# A helical minibinder against a Streptococcus uberis DUF1366 protein

The binder covers a largely hydrophobic surface near the C-terminus of a DUF1366 domain-containing protein from Streptococcus uberis. Helices and their connecting loops form this site, with charged residues along its edges. The binder has 66 residues and sets three helices against it.

Target sequence: MINNLKLEWGDKSLDYLNGEPFRTRVVLKNEDGAYYPVFFDVDAINKPDSELLQMALDINYQKNASGRAEDERFNLLGTKIAEVDQAIENSKTQSATSQKALMDVVFLFYSKGLLSDEDMASFTLA

Starting binder: SMMERLLEFLHGVSDVLDILKLIYRILSTVAARLKERAEDSPEDREYLRIVLKYRRKFREKIRAAQ

Predicted starting complex, target first:
Amino acid sequence: MINNLKLEWGDKSLDYLNGEPFRTRVVLKNEDGAYYPVFFDVDAINKPDSELLQMALDINYQKNASGRAEDERFNLLGTKIAEVDQAIENSKTQSATSQKALMDVVFLFYSKGLLSDEDMASFTLA
Amino acid sequence: SMMERLLEFLHGVSDVLDILKLIYRILSTVAARLKERAEDSPEDREYLRIVLKYRRKFREKIRAAQ
């Protein structure tokens, strides 16, 4: 059985040593509830969750070199779709940024054989 | 090319709701293709999971905008 579950945000917290903050623990998890802790300095606790997530994912990929190429493909798809979502949410960059991100996602699907030329043509019809 | 034709179409779309609906159609088409392939491919099963997650998210955004 192959388990290709993508790591996502679990939690962040401070670890203490002798009653003093010692390090920041960021937990990555998957849908099965597995835990993958990644550690940063004490000051990292104040960073936005989205920044800590990306930092932890980058470190986890370096440690797991054997699975890195497969994880990067899944992260790329998720990242590109999330970029479309964020650009629409911001409204200020909706025209240029959302178009680029959407075209990147479409190209990825097309290159993998998930969209045909007929499908592409249909999207331009009302 | 079909990519260029789609990009030109997007330049003509000014309404965020129409963009959301387009994204939903694209993800729905891709999900159908992935469902056809997923029994034979763990990679396609994971792609399907991601596509369905976001398809649902964009569906909710469309509902909220209507």

The structures are all models, so every effect on binding is a prediction rather than a measurement. Each variant is made from the best design so far, called the reference, and compared with it. Edits always refer to the binder.

## 1. L20V/E46I

The model judges L20V/E46I inconsequential for binding. The smaller valine at position 20 still reaches target I88, while position 46 trades target F74 for E70. Binder E43 also loses F74, suggesting that this edge tolerates some rearrangement. The starting design remains the reference.

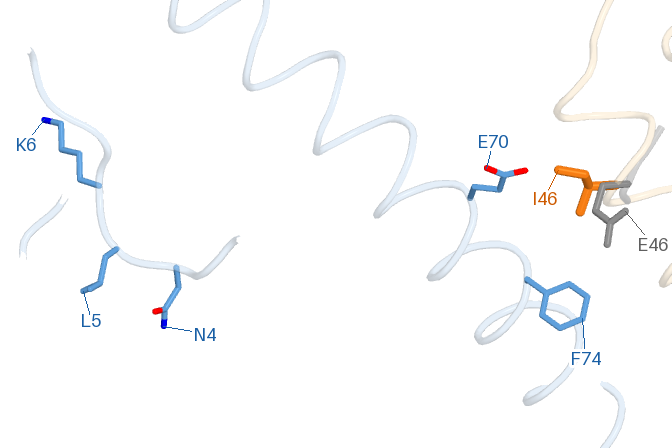
E46I near target E70 and F74, with the old side chain in gray, the new one in orange and target residues in blue. Dashes in these pictures mark polar contacts in a single prediction; the text goes by what most predictions agree on, which may be fewer bonds.

## 2. I23L

What I23L is predicted to do to binding is leave it about as is. Isoleucine touches target V84 and L102, whereas leucine, branching farther from the backbone, keeps only V84. A new backbone hydrogen bond between binder S14 and target Q94 may offset this and other lost contacts. The edit is not kept.

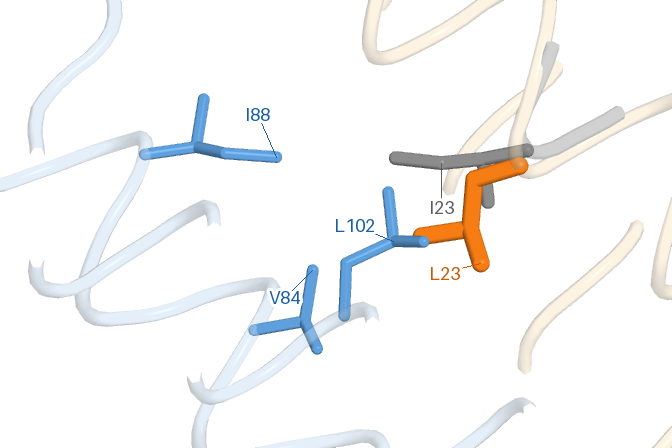
I23L with target V84, I88 and L102.

## 3. R37M

If R37M is tested, it should come out level with the reference. Arginine hydrogen-bonds to the backbone of target K112 and rests against L114. Methionine cannot donate that bond and only grazes L114, so these contacts seem dispensable here. The reference keeps R37.

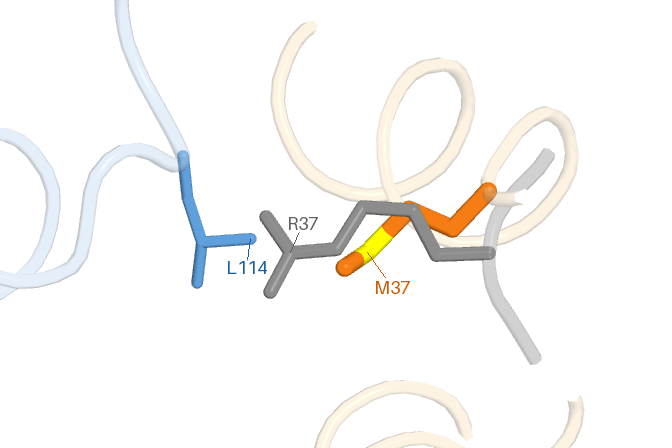
R37M beside target L114, with the old binder laid onto the new pose.

## 4. I26V/T29Y

I26V/T29Y is predicted to be strongly affinity-reducing, and the model cannot place the variant reliably. In the reference, I26 lies against target F109 and F123, and T29 fits among target L115, D119 and F123. Valine may leave a gap, or tyrosine may crowd its neighbors, but the effects cannot be separated. Both edits are dropped.

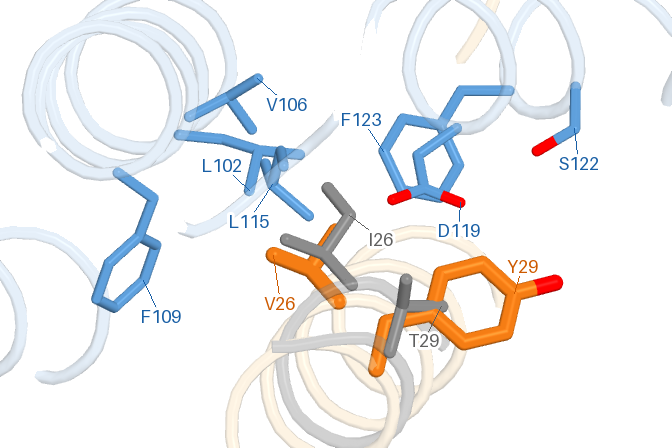
I26V/T29Y with target F109, L115, D119 and F123.

## 5. F9K/D44A

From what the model says, F9K/D44A likely diminishes binding. Lysine keeps the phenylalanine's contact with target T124 and adds F123, while position 44 has no consistent partner before or after. Elsewhere, binder R37 loses target L114 and binder M2 loses target D117. A charge replacing an aromatic ring near hydrophobic surface could be costly, though neither edit is isolated. The pair is discarded.

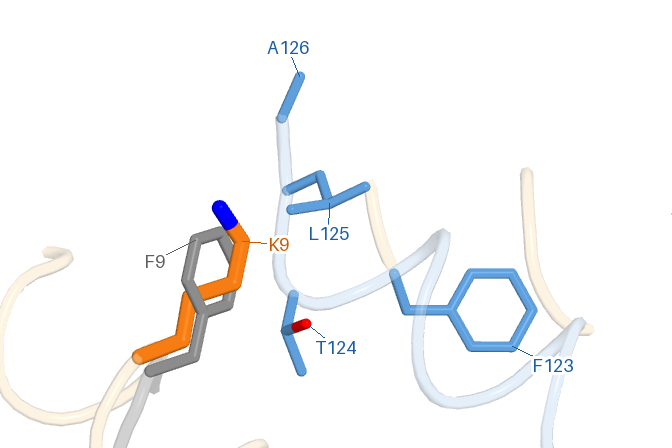
F9K beside target F123 and T124.

## 6. L10I/V51R

The model finds L10I/V51R severely detrimental, with no trustworthy bound arrangement. In the reference, L10 contacts target Q99, L102 and M103, and V51 touches target F109. A long, charged arginine seems a poor match for that aromatic surface, but the altered branching at position 10 could also contribute. Neither edit survives.

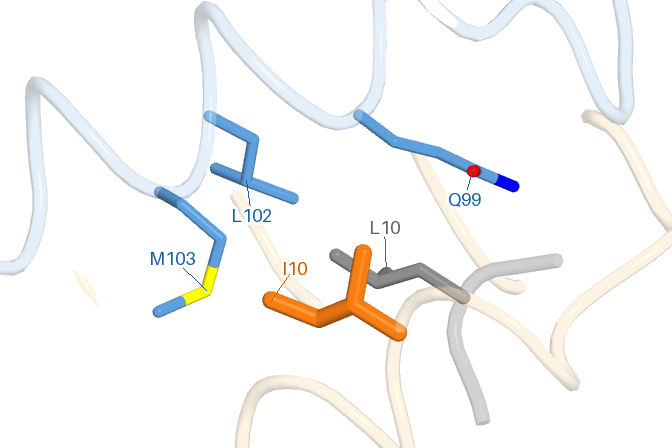
L10I with target Q99, L102 and M103.

## 7. V30I

The predicted effect of V30I is to strengthen binding. The larger side chain keeps target F109 and L115 but gives up L114. Binder I26 and L27 lose F109, while binder M3 gains target Y110, and binder L6 and R25 gain packing and a hydrogen bond, respectively, with target F123. The benefit may come from this wider resettling more than from added bulk. This variant becomes the reference.

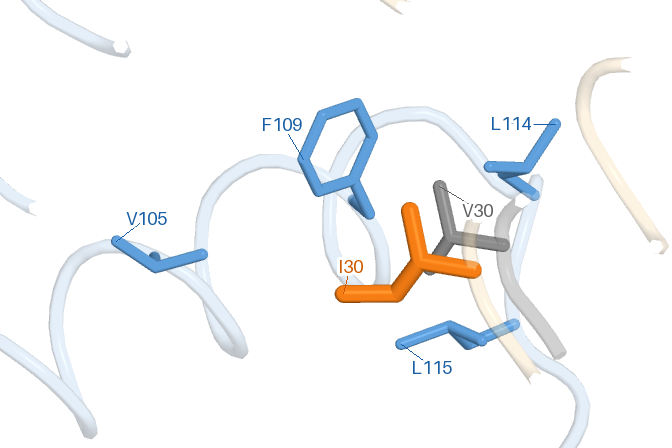
V30I among target F109, L114 and L115.

## 8. L7K

If tested, L7K should fall behind the reference. Both side chains touch target M103, but lysine brings a charge to a nonpolar contact, a plausible reason for the decline. Binder contacts with target T93, Q94 and V106 also disappear. L7 stays.

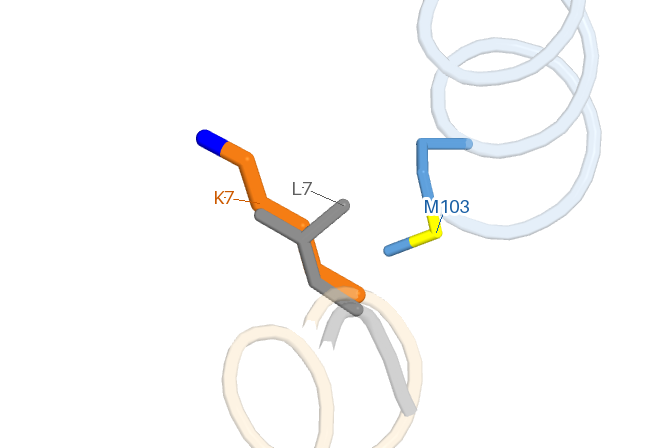
L7K against target M103.

## 9. L6P

In the model, L6P is sharply affinity-reducing and leaves the binder's position uncertain. Leucine sits against target M103, V106 and F123. Proline lacks both its reach and the backbone NH that helical hydrogen bonding needs, so it probably harms the packing and the first helix together. It is not kept.

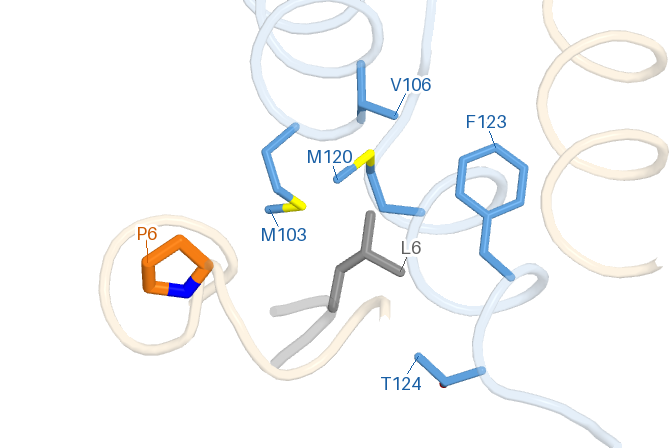
L6P near target M103, V106 and F123, with the variant laid onto the earlier design's pose.

## 10. R45M

Going by the model, R45M likely has no effect on binding. Neither side chain makes lasting contact with the target, which probably explains the indifference. Binder V51 and K57 pick up packing against target F109 and D85, respectively, without a clear benefit. The reference is unchanged.

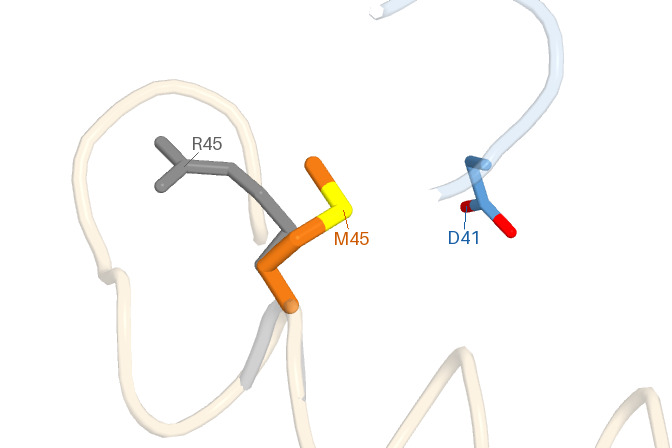
R45M with target D41, the old binder laid onto the new pose.

## 11. L6A/P42D

The computed verdict on L6A/P42D is heavily detrimental, and no dependable pose emerges. P42 has no regular target contact, whereas alanine at position 6 removes most of the side chain that meets target M103, V106 and F123. Since alanine favors helices, lost packing is an explanation that would fit both this variant and L6P, although P42D may share the blame. Both edits are dropped.

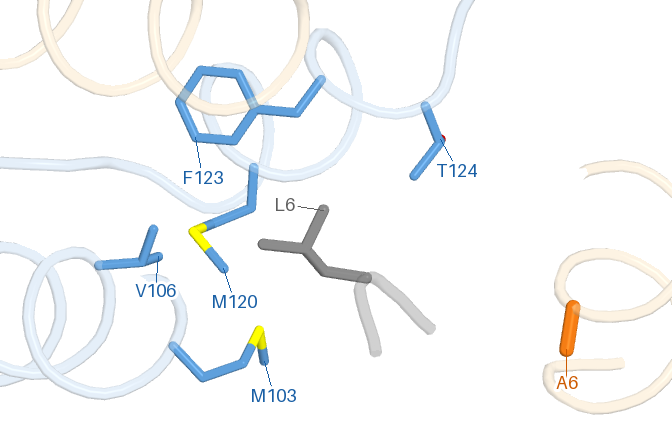
L6A near target M103, V106 and F123, with the variant laid onto the earlier design's pose.

## 12. I23L

What I23L is expected to do to binding, now alongside V30I, is weaken it greatly. Isoleucine still touches target V84 and L102, but the leucine variant cannot be docked with confidence. The same edit is neutral in variant 2, where position 30 is valine. These two positions on the second helix may be coupled, though the contacts do not show how. I23 stays.

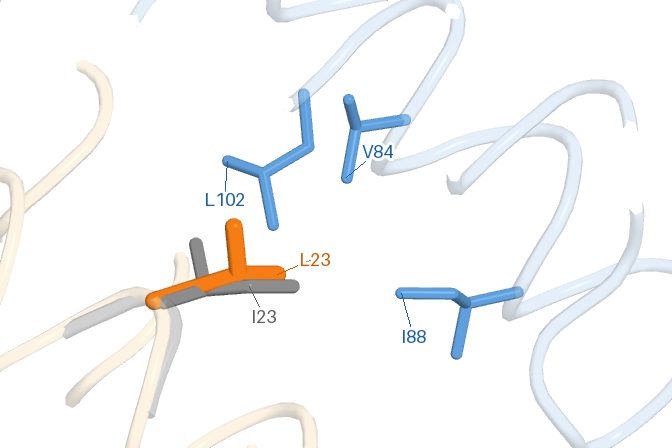
I23L near target V84, I88 and L102, with the variant laid onto the earlier design's pose.

## 13. D15S/Y47D

If D15S/Y47D is tested, it should come out ahead of the reference. Tyrosine at position 47 lies against target F74, L77 and F109. Aspartate keeps L77 and forms a salt bridge with target K112, while an unfavorable approach between that lysine and binder R37 disappears. Binder K53 also pairs with target E72, although binder E43 loses target R73.

Better charge matching is a reasonable explanation, but D15S may contribute even though this loop position has no persistent target contact in either form. Both edits are carried forward.

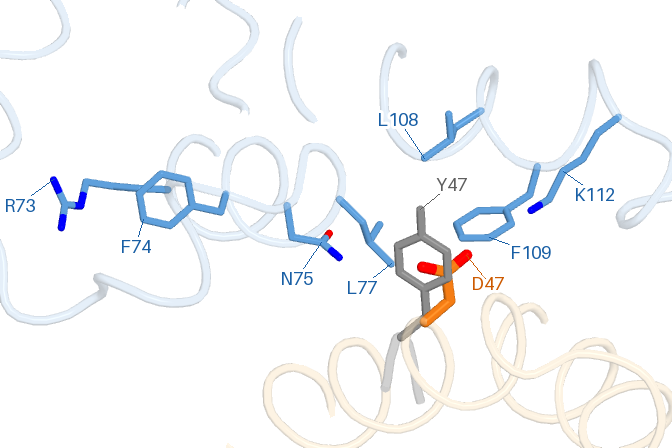
Y47D with target F74, L77, F109 and K112.

## 14. R5I/R33M

R5I/R33M is modeled as strongly affinity-reducing, with no convincing complex. In the reference, R5 only brushes target T124, while R33 lies along target L114 and forms a salt bridge with D119. Methionine cannot replace that charge pair, making it the more obvious suspect, but the edits are not tested apart. Both arginines stay.

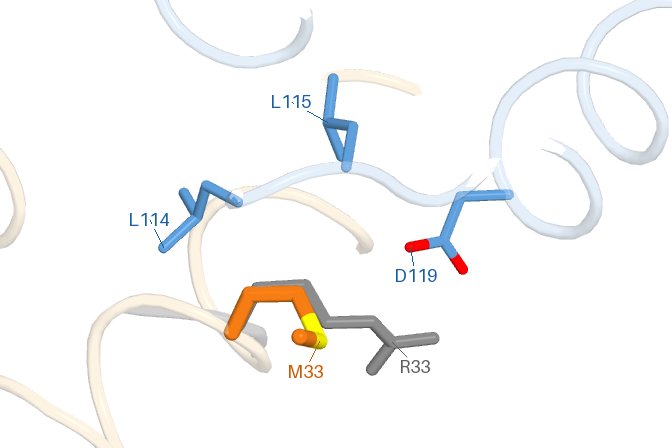
R33M near target L114, L115 and D119, with the variant laid onto the earlier design's pose.

## 15. L10V/I19F/I30A

From the model, L10V/I19F/I30A likely enhances binding. Isoleucine at position 19 touches only target Q94, whereas phenylalanine also reaches I88, S98, Q99 and L102. Valine at position 10 keeps target L102 and M103 and adds Q99, though the leucine's backbone hydrogen bond to Q94 is gone. Alanine at position 30 keeps target F109 and loses L115.

The ring plausibly fills space that isoleucine leaves open, perhaps helped by the smaller residue at position 10, but no single edit can be credited. The result does suggest that position 30 need not be bulky. All three edits enter the reference.

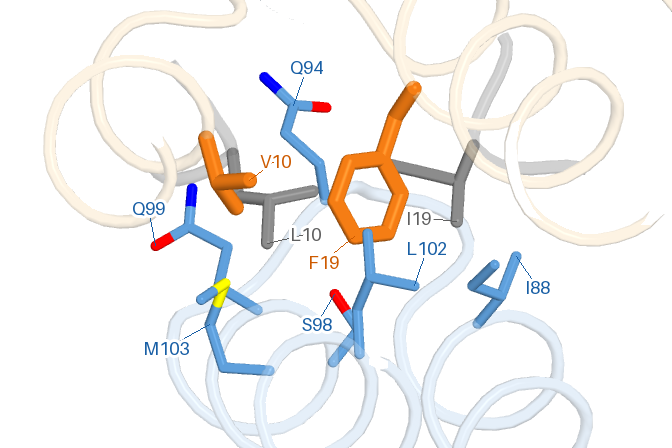
L10V/I19F with target I88, Q94, S98, Q99, L102 and M103.

## 16. V16L

The model rates V16L beneficial. Both residues rest against target T93 and make a backbone hydrogen bond to Q94, so the contacts do not explain the gain. Leucine may fit the loop more closely or better stabilize the start of the binder's second helix. The edit is kept.

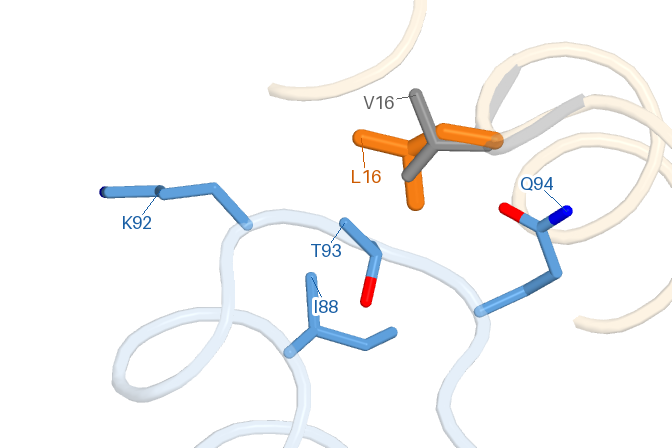
V16L beside target K92, T93 and Q94.

## The resulting design

Variant 16 is the best overall, with a confidently modeled interface and predicted binding far better than the start. Relative to the starting binder, it carries L10V/D15S/V16L/I19F/V30A/Y47D.

Final binder: SMMERLLEFVHGVSSLLDFLKLIYRILSTAAARLKERAEDSPEDREDLRIVLKYRRKFREKIRAAQ

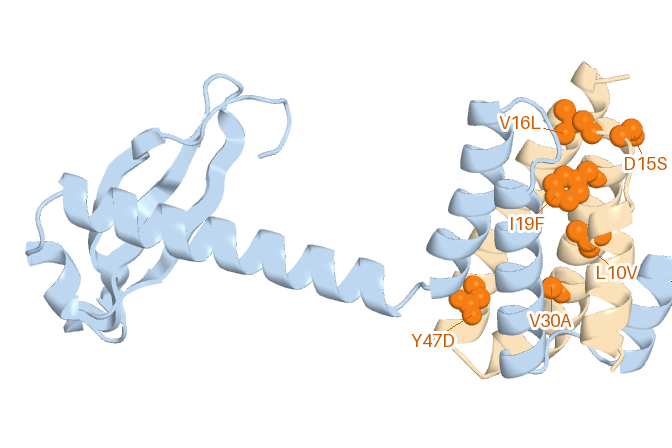
The whole final complex, with the target in pale blue, the binder in pale orange and side chains that differ from the start as orange spheres.

## What this target wants from a binder

The predictions favor a nonpolar core over target L102, M103, V106, F109 and F123. Binder M3, L6 and L7 cover one side, with leucine preferred over proline at position 6 and over lysine at 7. Binder I23, I26, L27, T29 and V51 continue the packing, and isoleucine is the safer choice at 23. Position 30 accommodates valine, isoleucine or alanine, depending on context.

Around the target's T93–Q94 loop, the models favor leucine at binder position 16 and, as part of a combined change, phenylalanine at 19 with valine at 10. At the edges they favor complementary charges: binder E43 and D47 facing target K112, and binder K57 and K61 facing the acidic patch of target D85 and E89. Binder positions 20, 37, 45 and 46 tolerate the substitutions tried.

The predictions argue against putting charge on the hydrophobic face or cutting back L6. Paired edits also give reason for caution about bulk at binder position 29 and about removing R33. An edit that looks harmless in one design needs checking again once nearby positions change.